Researcher: The target, a transglutaminase-like cysteine peptidase from Emcibacteraceae, reads: MNGKLLKTILVVCLYTIMTPLNSHGKPSLFGSTENEYSDLSAFKQWNDLRARHTKEESYRKSSFKRVNKHNCRMSKKFRCVSDEWTVLINELRNKPVQEQLDGVNKFFNDITYVSDEKNWKEEDYWATPDQFLNNAGDCEDFAIAKYFSLKELGFSANDLRIVVLQDQKQNLPHAVLAVYHNGKVWILDNQIQKVIPDDRIVHYNPLYSINENAWWLHKKS

The starting minibinder reads: MSREEKIEAFREARERFKRSNSKNPKKRRRALYEVFEALSELDEDDLEEVESELLDFLREFLRPQ

Folding the sequences together gives this model.
Amino acid sequence: MNGKLLKTILVVCLYTIMTPLNSHGKPSLFGSTENEYSDLSAFKQWNDLRARHTKEESYRKSSFKRVNKHNCRMSKKFRCVSDEWTVLINELRNKPVQEQLDGVNKFFNDITYVSDEKNWKEEDYWATPDQFLNNAGDCEDFAIAKYFSLKELGFSANDLRIVVLQDQKQNLPHAVLAVYHNGKVWILDNQIQKVIPDDRIVHYNPLYSINENAWWLHKKS
Amino acid sequence: MSREEKIEAFREARERFKRSNSKNPKKRRRALYEVFEALSELDEDDLEEVESELLDFLREFLRPQ
């Protein structure tokens, strides 16, 4: 083996050692150590939510051809938030990724402010995007709605995670959407309106994360 | 803390979560956080030791109402 080939191999190895990545070549979420598990069967709320969402997607697609504009226009107390969501997706479909992230984050963060705060279910229930749009919700519901919005925009589940974490400033649990793009992890959050990388958010300590393919236990580094 | 004390902290946090009232979602969320916080202090060997207990906890955490 000649000296050029050996030198090239050494340079690649040193570079890899200096840029730590998780087992899938992605940045570590909030700088944490991750244990990956592929068995999602214990996450019944997540699995039930995904099944309900699939049914609602099928209904929406067939109902879109049969949407009664009269009912929607004549109900001045009730907005047709499903139609607004569909418009958002169509407007964002051909935009750059950063505009897609910003648009999705803003749309859902504004919904809670506009949708009069009602008694939400006190149990730990994971709402579908349609349920969230009609009833408001808590931090997991924002992350879930954003997750499926980006899926509709063509993001791979492999690049998306719902992250359950501790907000160390408020000493309360919180949830956000993490989006892996261009070697960074972008955070869609209802508490931080701007979409910023995870390494800019030093007070979030991740506990677990989940997508359609796996879940992860997070440990302090 | 010793290894045994960290594992016991996880088991105690899990028992507190089991006793949490589902009608008080803020208290139940805090109890849940305490379980994951205790898990985050365990190393890989400790996690392997409690793996079956962790899986049982996850089933209880996601139990339908």

Where do they meet?

Modeller: Binder helices 2 and 3 cover target strands bearing L207, Y208, W215 and L217, and reach the loop at target F43. The structures, and every verdict on binding, are computed rather than measured.

Researcher: The first candidate has F36->K and L54->Y. Binder F36 rests on target L207, Y208 and L217; L54 grazes target W215. Might binding be expected to weaken?

Modeller: Yes, poorer binding is expected. No reliable pose emerges. Burying lysine in that hydrophobic patch is probably costly, though either mutation could be responsible.

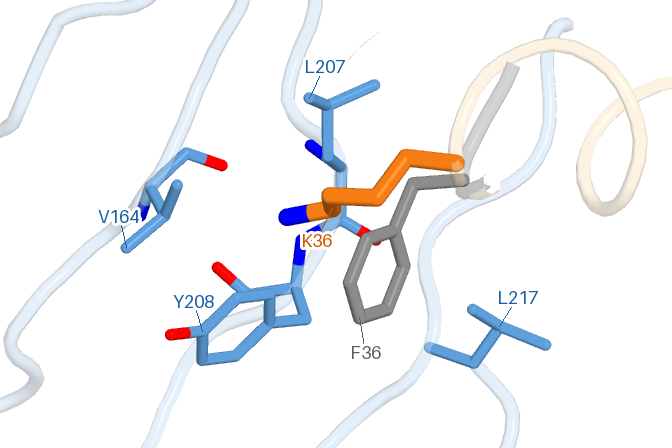
F36->K overlaid on the earlier pose near L207, Y208 and L217, with the old side chain gray, the new one orange and target residues blue. Here and below, any dashes link polar atoms that lie close in one sampled model; the text counts only contacts that most of the models share.

Researcher: Take F36->Y with L58->I, where L58 touches target F43 and W215. Is predicted binding more or less avid?

Modeller: Less avid, it seems, with the placement uncertain. An added hydroxyl or an earlier-branching side chain might fit these hydrophobic surfaces poorly.

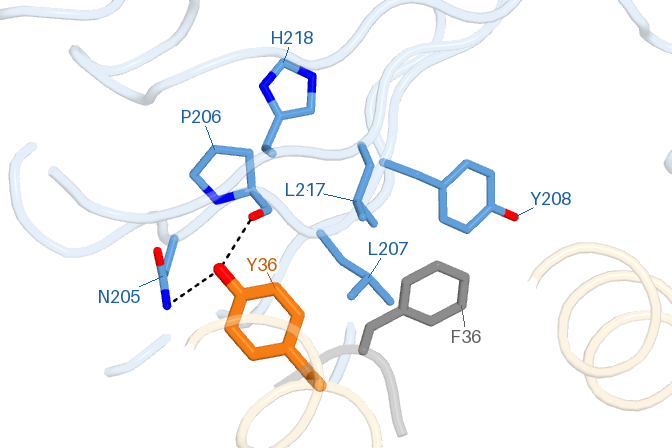
F36->Y near target L207, Y208 and L217.

Researcher: R59 leans on target A42. Tag the prediction for R59->F: better, worse or tie.

Modeller: Worse, with no dependable binding mode. Perhaps this edge position suits a flexible, polar side chain more than a rigid ring.

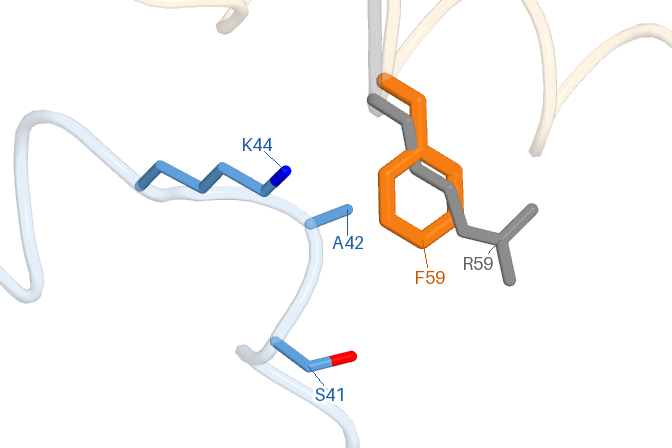
R59->F near target S41, A42 and K44.

Researcher: L39 covers target L217, and L54 skims target W215. Might L39->A with L54->Q be expected to bind more poorly?

Modeller: Yes, and the pose is unresolved. Both mutations remove hydrophobic surface, so either may undermine the packing. The starting design remains the baseline.

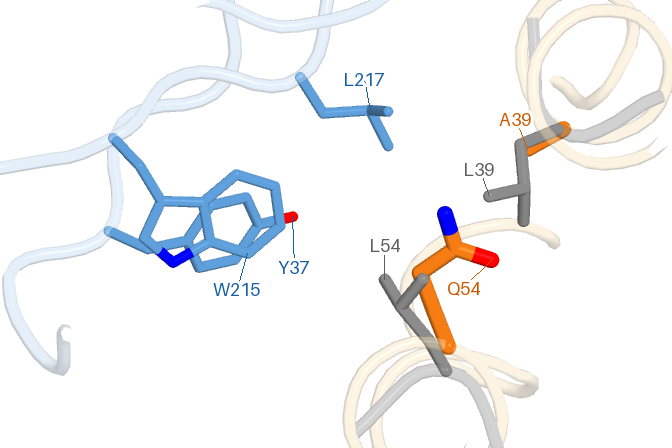
L39->A and L54->Q near target Y37, W215 and L217.

Researcher: Neither K26 nor L55 holds a steady target contact. After K26->R and L55->M, is modelled binding more or less avid?

Modeller: More avid, it seems, so both enter the baseline. M55 reaches target Y37 and W215, while R26 stays unengaged. Methionine's reach is a plausible cause, though the two changes aren't separated.

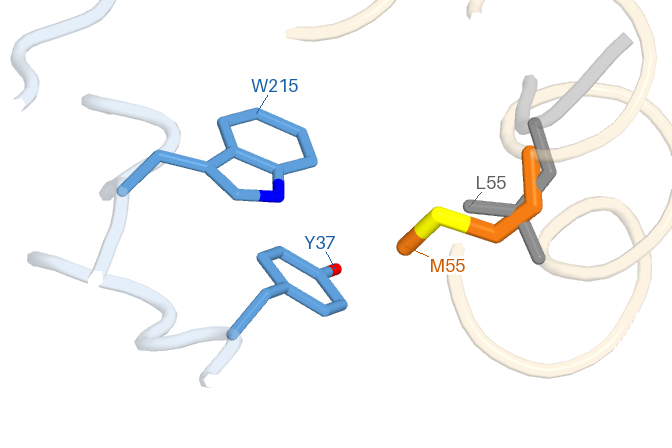
L55->M near target Y37 and W215.

Researcher: L47 now sits against target N35 and L217. How would you tag the prediction for L47->K?

Modeller: Worse. The binder has no convincing placement. Lysine may dislike covering a leucine so close to positively charged target K219.

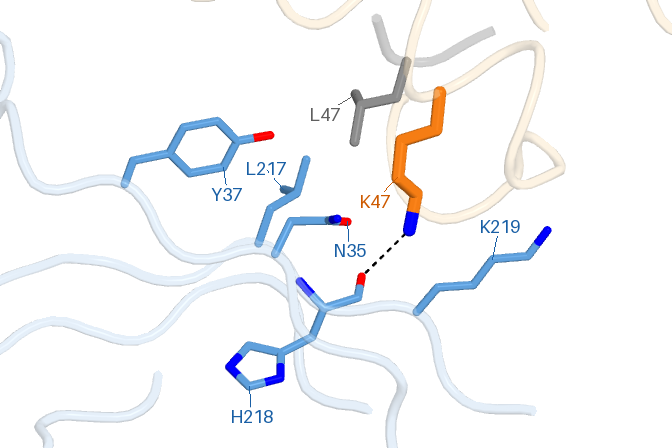
L47->K near target N35, L217 and K219.

Researcher: R29 forms a salt bridge with target D138. Might R29->D be expected to weaken binding?

Modeller: No; it should bind far better, and becomes the baseline. D29 lies against target P173, and binder S40, L54 and F61 gain contacts with target K219, W215 and Y208 respectively. Possibly the shorter side chain lets the helices settle, outweighing the lost bridge.

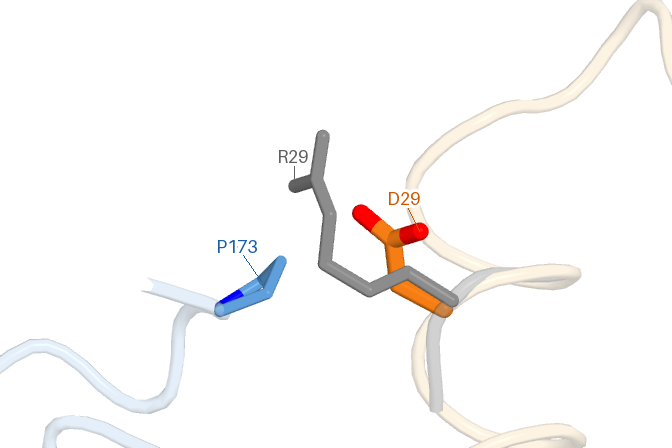
R29->D near target P173, with the old binder overlaid on the new pose.

Researcher: F36 still spans target L207, Y208 and L217. With F36->Y alone, is predicted binding more or less avid?

Modeller: Less avid, it seems. The binder adopts a different pose, with Y36 against target L217, H218 and K219. The original patch apparently accommodates a hydroxyl poorly.

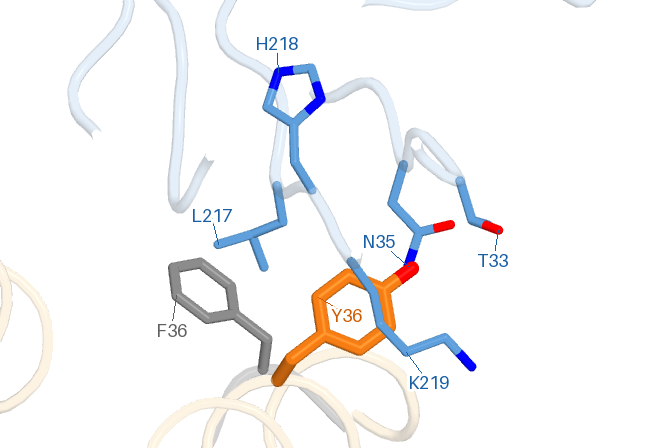
F36->Y near target L217, H218 and K219, with the old binder overlaid on the new pose.

Researcher: Tag the prediction for L58->M, replacing the leucine against target F43 and W215.

Modeller: Better, by a wide margin, and it joins the baseline. M58 keeps both contacts and adds target Y208. An unbranched, flexible side chain probably fits among the three rings more closely.

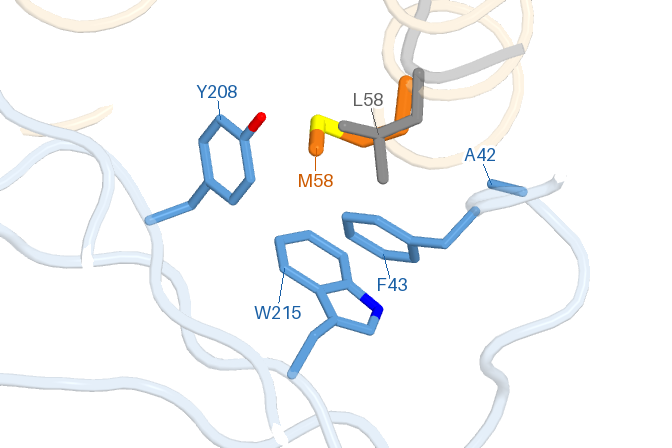
L58->M near target F43, Y208 and W215.

Researcher: L47 touches target N35, L217 and K219. Might L47->F be expected to bind more poorly?

Modeller: Yes, much poorer binding is expected. F47 keeps those neighbours, but the binder shifts: F36 leaves target L207, and Y33 loses its hydrogen bond to target N205. The ring may be too bulky for this spot.

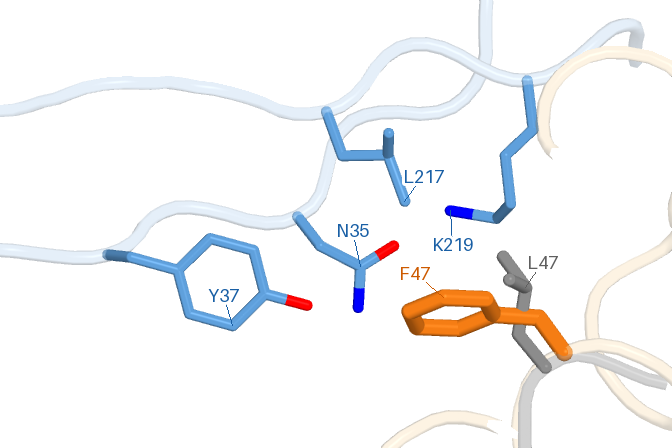
L47->F near target N35, L217 and K219, with the old binder overlaid on the new pose.

Researcher: L47->W replaces that same leucine, alongside L54->E, whose leucine rests on target Y37 and W215. Is computed binding more or less avid?

Modeller: Far less avid, it seems. In a different pose, W47 meets target T33 and K219, and E54 forms a salt bridge with that lysine. Bulk at 47, charge at 54, or both may disrupt the hydrophobic packing.

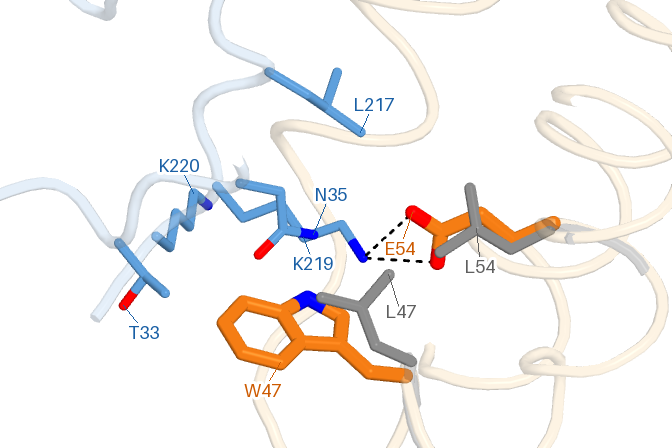
L47->W and L54->E near target T33 and K219, with the old binder overlaid on the new pose.

Researcher: R30 has no lasting target contact. What is the predicted tag for R30->M?

Modeller: Tie, so the baseline stands. M30 also stays clear of the target, which probably explains the indifference.

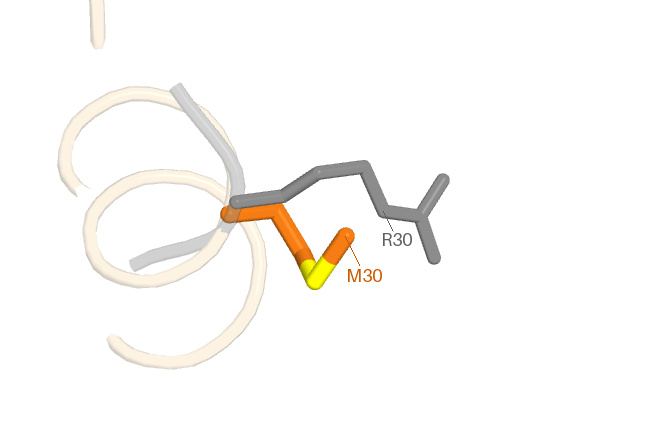
R30->M, with no target residue close enough to draw.

Researcher: R26 just brushes target L172. Might R26->Y be expected to weaken binding?

Modeller: No; binding should be similar, and R26 stays. Y26 finds no stable partner, and the lost touch probably contributed little.

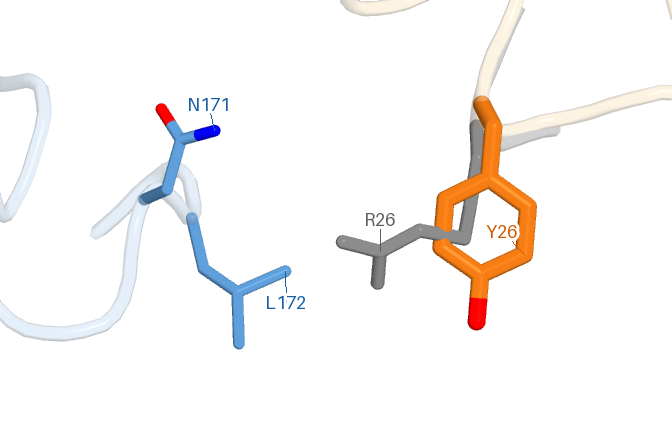
R26->Y near target N171 and L172.

Researcher: Y33 contacts target Q166 and L207 and hydrogen-bonds to target N205; Q65 has no steady partner. After Y33->F and Q65->R, is predicted binding more or less avid?

Modeller: More avid, it seems, and both are kept. F33 gives up the hydrogen bond but adds target N171, L172 and P173, while R65 only grazes target D124. Broader ring packing is the likelier cause, though neither mutation appears alone.

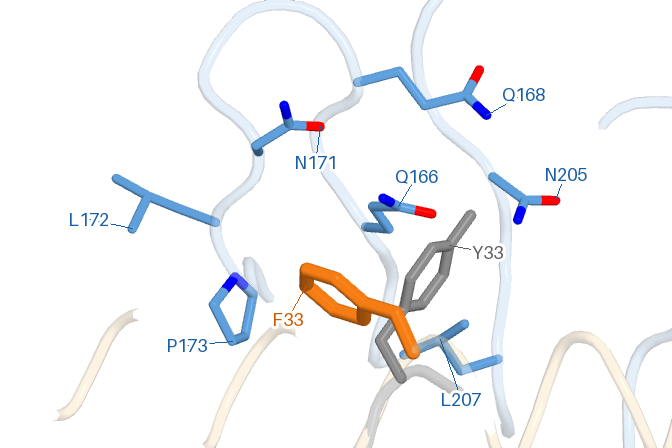
Y33->F near target Q166, N171, L172, P173, N205 and L207.

Researcher: D29 touches target P173, and S40 touches target K219. Tag the prediction for D29->V with S40->W.

Modeller: Worse. V29 retains its proline contact, while W40 meets target N205, K219 and K220 and hydrogen-bonds to the target H218 backbone. These contacts don't explain the decline, and either mutation could cause it.

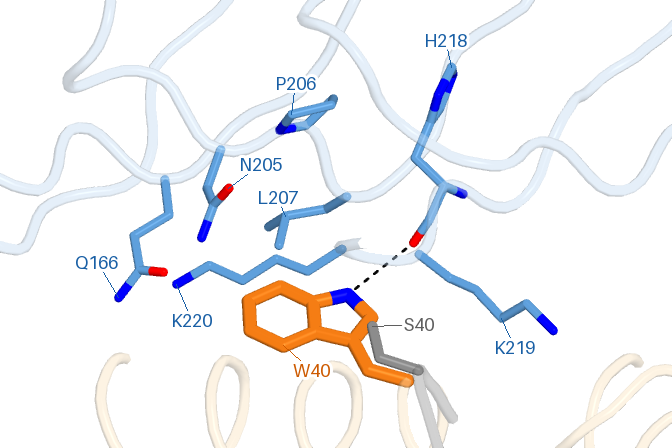
S40->W near target N205, H218, K219 and K220.

Researcher: L39 still covers target L217. Might L39->Y be expected to bind more poorly?

Modeller: Yes, poorer binding is expected. Y39 touches target L217 and K219 and hydrogen-bonds to target N35, but binder L47 loses N35 and L217, and F36 loses target Y208. The larger ring seems to displace its neighbours.

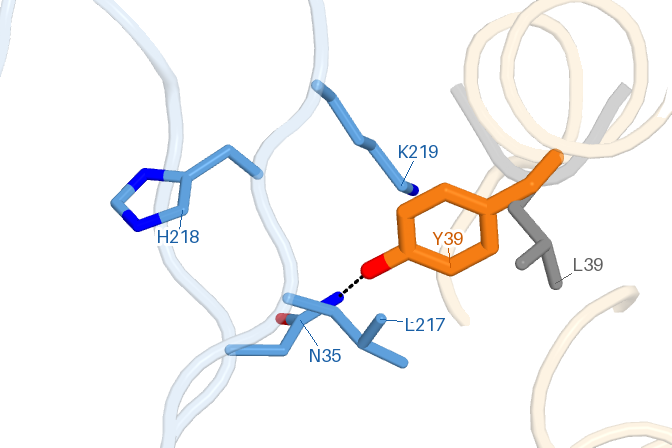
L39->Y near target N35, L217 and K219.

Researcher: Which design comes out best overall?

Modeller: The one combining K26->R, R29->D, Y33->F, L55->M, L58->M and Q65->R, predicted to bind far better than the start, with a confidently modelled interface: MSREEKIEAFREARERFKRSNSKNPRKRDRALFEVFEALSELDEDDLEEVESELMDFMREFLRPR

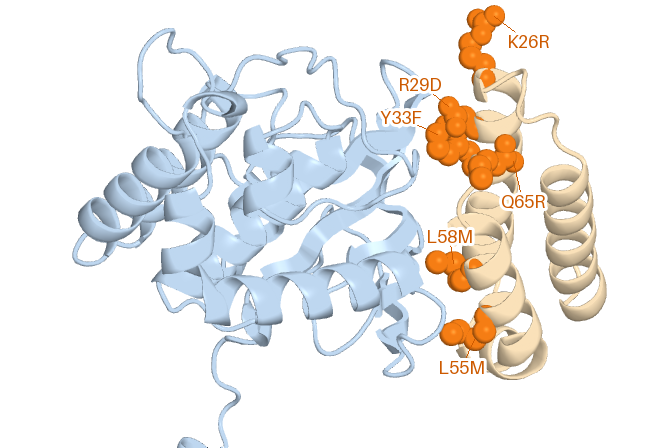
The final complex, with the target pale blue, the binder pale orange and side chains differing from the start as orange spheres.

Researcher: What does this target want from a binder?

Modeller: The predictions favor closely fitted hydrophobic side chains: phenylalanine at binder 36 against target L207, Y208 and L217, leucines at 39 and 47 over target L217, and methionine at 58 among target F43, Y208 and W215. They also prefer aspartate to arginine at 29. Phenylalanine at 33, leucine at 54 and methionine at 55 look useful, though that evidence comes from paired mutations, while positions 26 and 30 appear tolerant.

They disfavor tyrosine at 36 or 39, lysine or large rings at 47, and phenylalanine at 59. A new hydrogen bond or salt bridge is not expected to repay disturbing the hydrophobic fit.